# Substitutions in a minibinder against an Alistipes cupin

The target is a cupin type-2 domain-containing protein from Alistipes: MSDGKGPTAERIAASSSSWNGEPLPAYPAGRPLVSLLRILIPPHARLEEHFHPVVNAGVVLRGELTVVAGNGTERTFRPGEGIVEMVGTLHYGENRGDDEVELVMFYAGAEGVPLSVKSEP

The starting design is a minibinder of 79 residues: MTLAERVLEEIRAEKAAAVKADDLRGLVDALHKIMQTLKYITEAESDPLWALNRQLFALIEESRRRRGGPDDDSPSGLG

In silico complex, binder last:
């Protein structure tokens, strides 16, 4: 029996599909531009509707994040849960709770490609 | 023609029309259609669509700048 004191790893997400079941696109050609965003969402706040042109994934650190797709499909992510976010699908994030939401999102981007595109001009 | 080739041809026409009409919504819609298509084609097929995406990103940015003047896009909507 191990004493349980060595390093550990937990796979909190691994998928070639986003959380809503849609397949992820191939990564774009070109020089990579990696982004990490720490996002803080106040209680009861809602982000603007958008879509991502790049594969992005992350983890909720605190609070509960609800992601709502344009067709009304939604999912709530809790602290410690990994998110493989939709690419090319309109959505918004929302904090329906009384605690601030904090998450870190990784974007597998490329030079000249924005991280998101707002649905409204 | 493949799906990728049909979409490429369609979007080139939509981009040209949107540019002529100064139609920001049309540019965003064209970009959105490409992104939807990219989910269902191979990596090898995706390069020409990404080239078109990059043109659309630039056109959208320029159009928003012309409409907003010194107004900037807040990054608060990233997520």
């Amino acid at each position: 029996m191990s004493d349980g004191k060595g390093p550990t790893a937990e796979r909190i997400a691994a998928s070639s599909s986003s959380w809503n079941g849609e397949p992820l696109p191939a990564y774009p050609a070109g020089r990579p531009l990696v982004s990490l965003l720490r996002i803080l969402i106040p209680p009861h706040a809602r982000l603007e509707e958008h879509f991502h042109p790049v594969v992005n994934a992350g983890v909720v650190l605190r609070g509960e994040l609800t992601v709502v797709a344009g067709n009304g499909t939604e999912r709530t992510f809790r602290p410690g849960e990994g998110i493989v976010e939709m690419v090319g699908t309109l959505h918004y994030g929302e904090n329906r709770g009384d605690d601030e939401v904090e998450l870190v999102m990784f974007y597998a981007g490329a030079e000249g490609v924005p991280l998101s595109v707002k649905s409204e001009p | 023609m493949t799906l990728a080739e049909r979409v490429l041809e369609e979007i080139r026409a939509e981009k040209a029309a949107a540019v002529k009409a100064d139609d920001l919504r049309g540019l965003v819609d064209a970009l959105h259609k490409i992104m939807q298509t990219l989910k269902y084609i191979t990596e090898a097929e995706s390069d020409p669509l990404w080239a078109l995406n990059r043109q659309l990103f630039a056109l959208i940015e320029e159009s928003r700048r012309r409409r907003g003047g010194p107004d900037d896009d807040s990054p608060s909507g990233l997520g």

The binder's second and third helices lie across a patch of target loops. There the target offers nonpolar side chains such as Phe51, Pro53 and Val113, the acidic Glu22 and Glu120, and exposed backbone. All structures and binding outcomes here come from computation, and none has been measured. Each candidate carries substitutions in the binder and is compared with the working design, the best one so far.

## Leucine in place of Asp47

Asp47, in helix 3, only grazes target Ala29. What does leucine do here?

Predicted binding is far weaker, and the model finds no reliable pose. So faint a contact does not explain the loss.

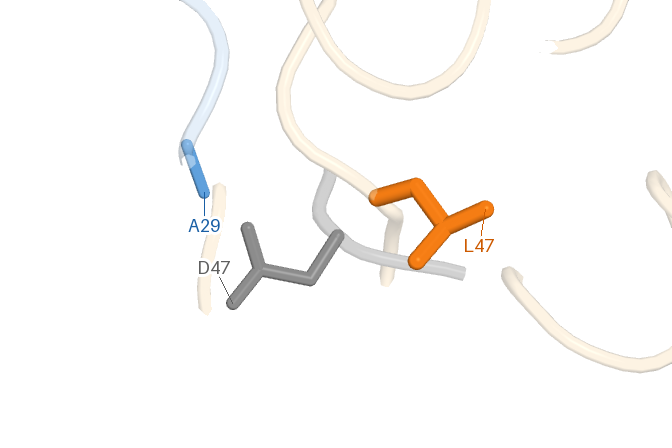
Leucine in place of Asp47 near target Ala29, on the earlier pose, with the old side chain gray, the new one orange and the target blue. These views use one predicted model apiece and draw its polar contacts as dashes; the description keeps to bonds found in a majority of the models.

## Leucine in place of Gly69

Gly69 sits in a binder loop with no lasting target contact. How does leucine fare?

It is predicted to bind better and becomes the working design. Leu69 merely brushes target Pro121, but binder Asp72 now meets target Ser116 and Val117, while binder Arg64 loses its hydrogen bonds to the target backbone. Replacing a flexible glycine may favor a more useful loop shape.

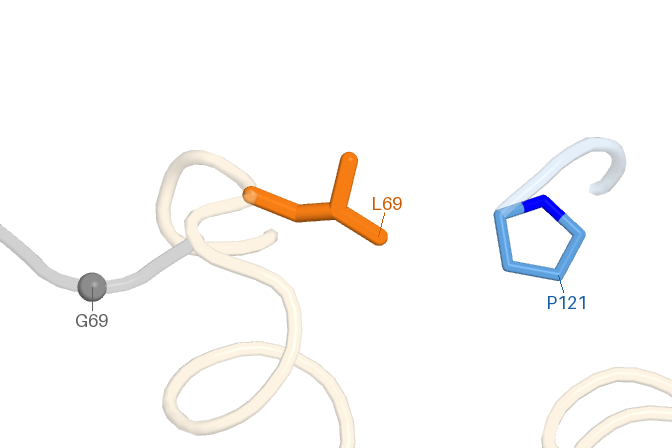
Leucine in place of Gly69 near target Pro121, with the old binder on the new pose.

## Alanine in place of Phe57

Phe57, in helix 3, rests against target Pro53, Val113 and Pro114. What follows when it becomes alanine?

Predicted affinity falls sharply, leaving no dependable pose. A methyl group probably cannot cover this nonpolar patch as the ring does.

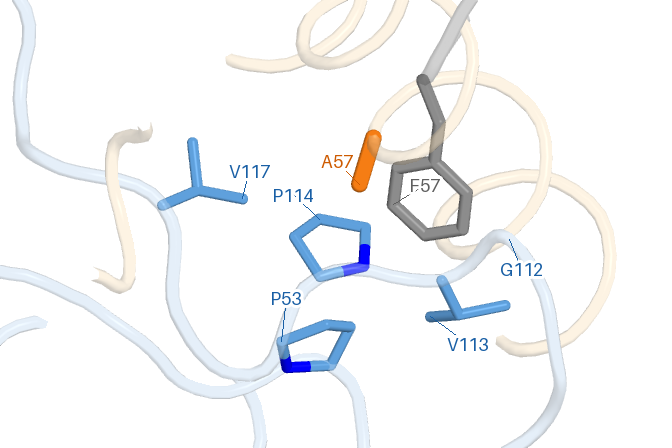
Alanine in place of Phe57, with target Pro53, Val113 and Pro114.

## Phenylalanine in place of Leu24, methionine in place of Gln36, valine in place of Leu78

In helix 2, Leu24 lies against target Pro121 and Gln36 grazes target Gly88. Leu78, in the tail, brushes target Ile39, His50 and Tyr107. What if all three change?

The candidate is predicted to bind worse. Phe24 keeps the same partner and Met36 stays marginal, while Val78 moves to target Leu65 and His91. Binder Asp73 loses its packing against target Pro114. A rearranged tail may be the cost, though no substitution is isolated.

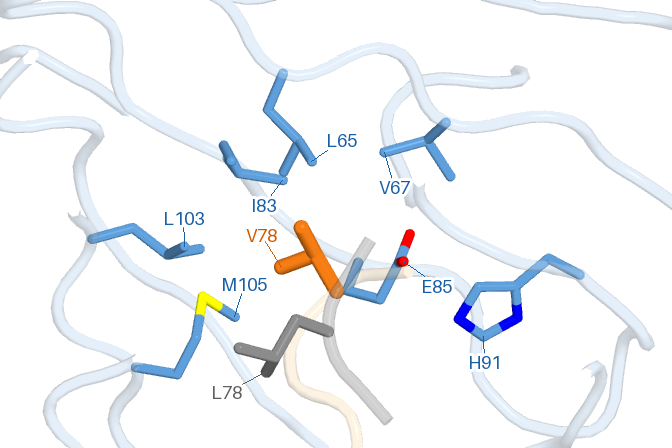
Valine in place of Leu78, with target Leu65 and His91.

## Leucine in place of Arg25

Arg25, in helix 2, forms a salt bridge with target Glu120 and leans on target Pro121. How does leucine compare?

It is far less likely to bind, by the model, which cannot place it with confidence. A purely nonpolar side chain may be a poor neighbor for the target's acidic end.

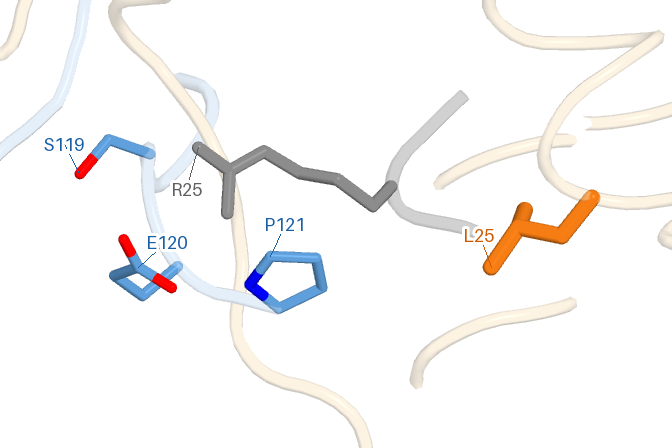
Leucine in place of Arg25 near target Glu120 and Pro121, on the earlier pose.

## Threonine in place of Gln36

Gln36 makes only glancing contact with target Gly88. What effect does threonine have?

It is expected to hurt greatly, and no clear pose emerges. The contacts offer little explanation, but threonine branches next to the backbone and may unsettle helix 2.

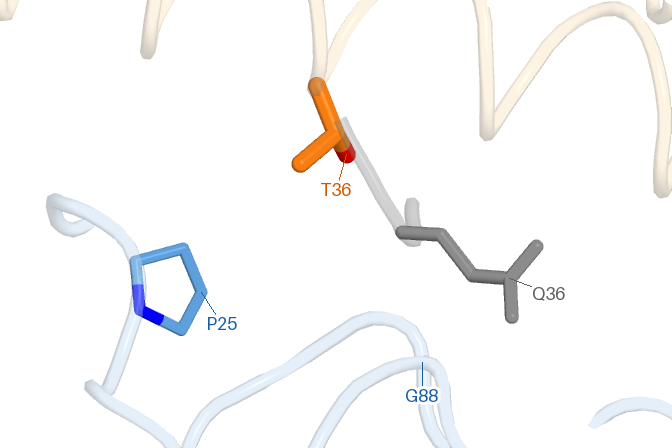
Threonine in place of Gln36 near target Pro25 and Gly88, on the earlier pose.

## Valine in place of Lys39

Lys39, in helix 2, pairs with target Glu22, lies against target Pro23, and hydrogen-bonds to target Thr89 and the Val87 backbone. What happens with valine?

Predicted binding is much weaker, with no settled pose. Short, uncharged valine can supply neither the salt bridge nor those hydrogen bonds, which likely explains the drop.

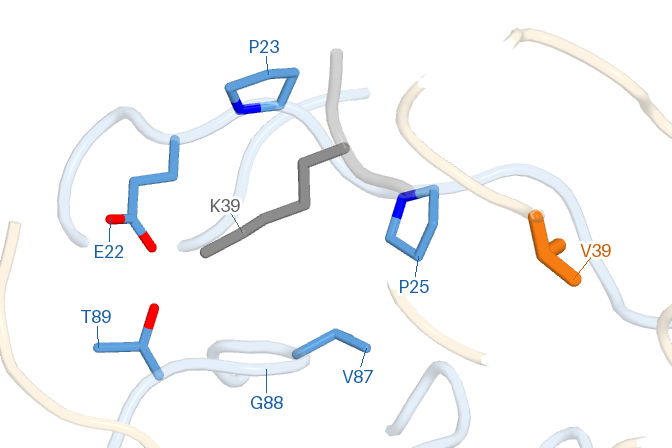
Valine in place of Lys39 near target Glu22, Pro23, Val87 and Thr89, on the earlier pose.

## Serine in place of Leu31

Leu31, in helix 2, presses against target Phe51 and Val117. What does a small polar serine do?

Predicted affinity rises, and Ser31 joins Leu69 in the working design. Serine hardly reaches target Phe51, but binder Val28 and Phe57 now meet target Val117. Removing bulk may let these neighbors settle closer.

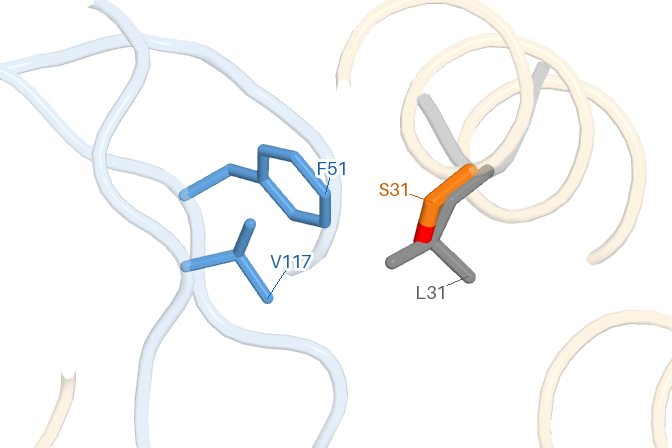
Serine in place of Leu31, with target Phe51 and Val117.

## Valine in place of Gln36, arginine in place of Tyr40, valine in place of Phe57

Gln36 skims target Gly88 and Thr89, Tyr40 in helix 2 rests on target Pro23, and Phe57 covers the patch around target Val113. How does this combination fare?

It is predicted to bind far worse and has no trustworthy pose. The causes cannot be separated, although branching at position 36 and shrinking Phe57 both echo earlier losses.

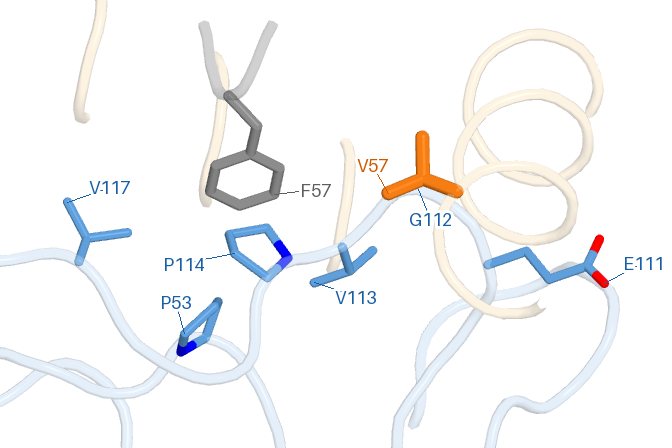
Valine in place of Phe57 near target Pro53, Val113, Pro114 and Val117, on the earlier pose.

## Tyrosine in place of Asp47, glutamine in place of Trp50, asparagine in place of Asp72

Asp47 grazes target Ala29, and Trp50, also in helix 3, covers target Pro28 and Val113. Loop residue Asp72 runs along target Ser116 to Lys118, forming a salt bridge with that lysine. What comes of replacing them together?

Predicted binding is stronger, and all three enter the working design. Tyr47 rests on target Ala29, while Gln50 hydrogen-bonds to that residue's backbone and stays against target Pro28. Asn72 keeps the backbone hydrogen bonds and adds packing against target Ser116. The salt bridges to target Lys118 and Glu120 disappear, so a closer fit may outweigh them. The gain belongs to the set.

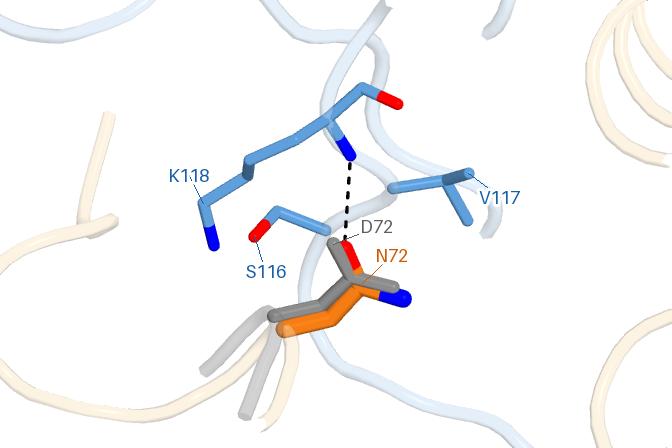
Asparagine in place of Asp72, with target Ser116, Val117 and Lys118.

## Tryptophan in place of Gln50, tyrosine in place of Arg54, proline in place of Asn72

All three old residues hydrogen-bond to the target: Gln50 to Ala29, Arg54 of helix 3 to Ala29 and Glu111, and Asn72 to Ser116 and Lys118. How do ring-shaped side chains compare?

Predicted affinity falls. Trp50 and Tyr54 both lie against target Val113, but of those hydrogen bonds only the one from position 54 to target Ala29 survives. Pro72, lacking a backbone NH, simply rests on target Lys118. The lost bonds plausibly share the blame.

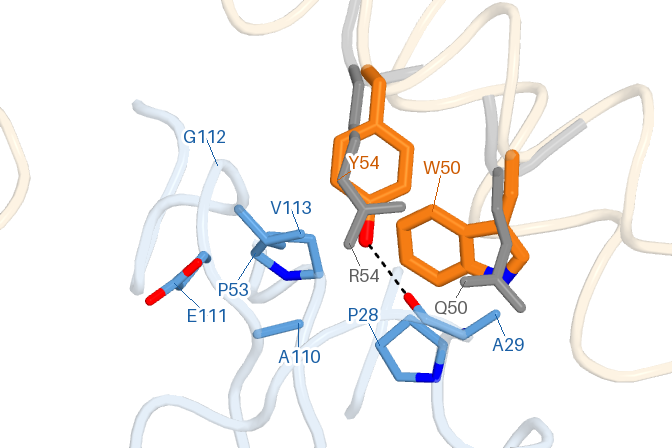
Tyrosine in place of Arg54 and tryptophan in place of Gln50, with target Pro28, Ala29, Glu111 and Val113.

## Methionine in place of Gln36

Gln36 still just reaches target Gly88. What does methionine do on its own?

Predicted binding is about the same, so Gln36 stays. Met36 sits more firmly on target Gly88, and binder Arg25 regains its salt bridge, without net benefit. This tolerance fits the idea that the helix prefers an unbranched side chain here.

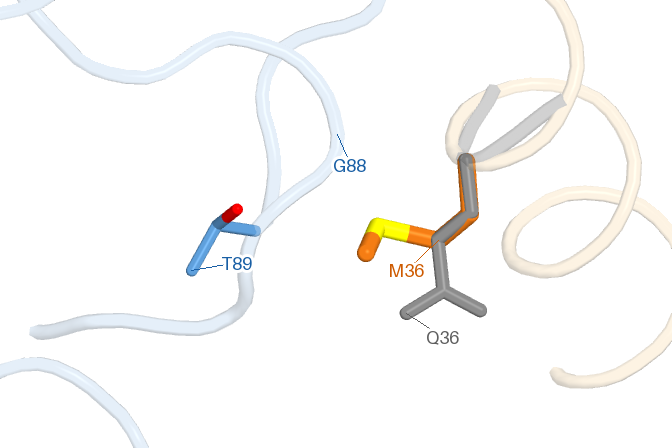
Methionine in place of Gln36, with target Gly88 and Thr89.

## Aspartate in place of Asn72

Asn72 lies along target Ser116, Val117 and Lys118. What if its negative charge is restored?

Predicted affinity is essentially unchanged, and Asn72 stays. Aspartate makes the same backbone hydrogen bonds, which suggests that the earlier joint gain owes more to positions 47 and 50.

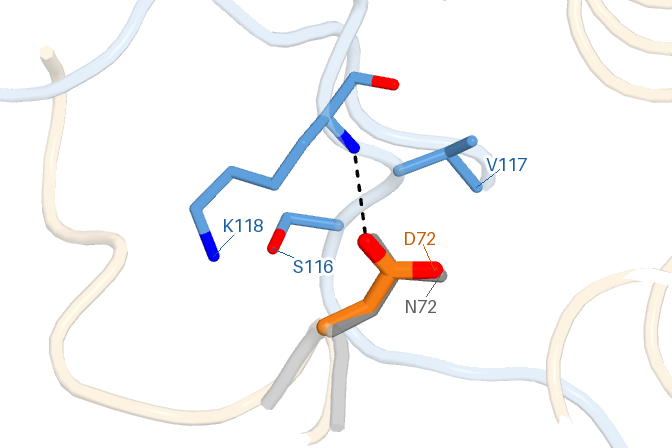
Aspartate in place of Asn72, with target Ser116, Val117 and Lys118.

## Lysine in place of Arg25, alanine in place of Val28, isoleucine in place of Phe57

Arg25 leans on target Glu120, Val28 in helix 2 on target Val117, and Phe57 on target Pro53, Val113, Pro114 and Val117. How do substitutions of similar polarity fare?

The candidate is less likely to bind, by the model. Lys25 keeps its partner, but Ala28 leaves target Val117 and Ile57 retains only target Pro114. Thinner nonpolar packing is the likely cause.

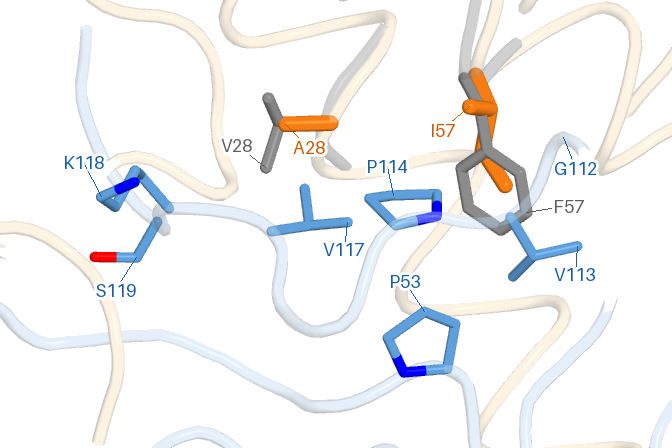
Isoleucine in place of Phe57 and alanine in place of Val28, with target Pro53, Val113, Pro114 and Val117.

## Lysine in place of Arg25, isoleucine in place of Tyr40, valine in place of Asn72

Arg25 meets target Glu120, Tyr40 meets target Pro23, and Asn72 follows target Ser116 to Lys118. What is the effect of this trio?

It is expected to hurt badly, and the model gives no reliable placement. Losing the ring at position 40 or disturbing the loop at 72 could contribute, but neither is tested alone.

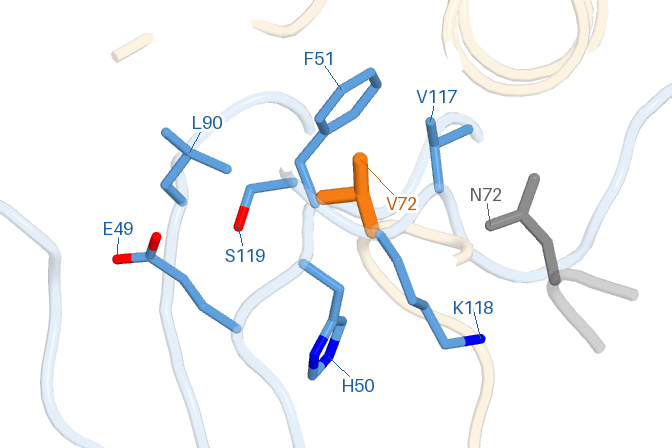
Valine in place of Asn72 near target Phe51, Val117 and Lys118, on the earlier pose.

## Glutamine in place of Arg25, valine in place of His32, leucine in place of Arg54

Arg25 touches target Glu120. His32, in helix 2, sits against target Phe51 and Leu90 and bonds to the target backbone at Gly88, as Arg54 does at Ala29 and Glu111. What happens when they change together?

Predicted binding is weaker. Gln25 gains a hydrogen bond to the backbone of target Glu120, but Val32 keeps only its packing and Leu54 scarcely reaches the target. Neither nonpolar side chain can hydrogen-bond, which may account for the decline.

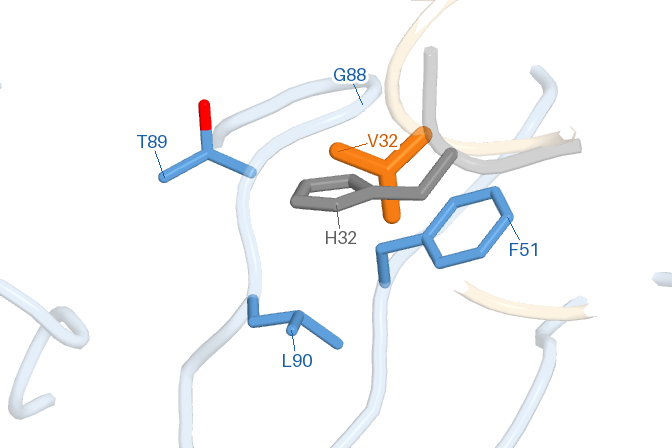
Valine in place of His32, with target Phe51, Gly88 and Leu90.

## Tyrosine in place of Gly77

Gly77, in the tail, hydrogen-bonds through its backbone to target Lys118. What does a large ring do here?

It is predicted to bind about as well, and Gly77 stays. Tyr77 lies against target Ile39, but the old bond is gone, as is one from binder Asp73 to target Ser116. Gains and losses may cancel.

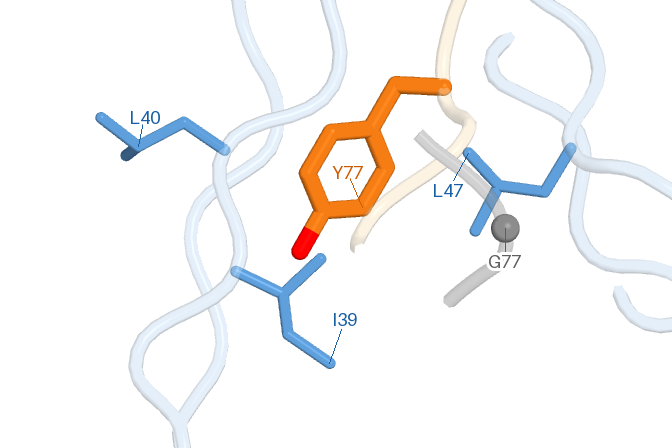
Tyrosine in place of Gly77 near target Ile39, Leu40 and Leu47, with the old binder on the new pose.

## What does this target want from a binder?

The best design carries Ser31, Tyr47, Gln50, Leu69 and Asn72. It is predicted to bind far better than the start, with a confidently modelled interface.

Its sequence is: MTLAERVLEEIRAEKAAAVKADDLRGLVDASHKIMQTLKYITEAESYPLQALNRQLFALIEESRRRRGLPDNDSPSGLG

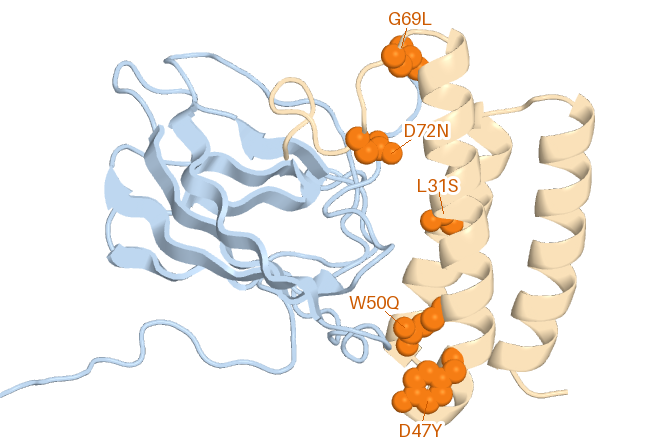
The final complex, with the target pale blue, the binder pale orange and side chains that differ from the start as orange spheres.

The predictions favor an aromatic ring at binder position 57, covering target Pro53, Val113, Pro114 and Val117. They also favor lysine at 39 beside target Glu22 and a long polar residue such as arginine at 25 beside target Glu120. A small serine at 31 and leucine at 69 are preferred, apparently for the contacts they allow elsewhere.

On the less direct evidence of combined substitutions, they favor hydrogen bonds to the target's loop backbone from binder His32, Gln50, Arg54 and either asparagine or aspartate at 72, supported by packing from binder Val28, Tyr40 and Tyr47.

The predictions argue against shrinking Phe57, making positions 25 or 39 nonpolar, and trading hydrogen bonds to the target backbone for nonpolar contact at 32, 54 and 72. They also disfavor threonine at 36 and leucine at 47, so a position with little target contact is not necessarily free to change.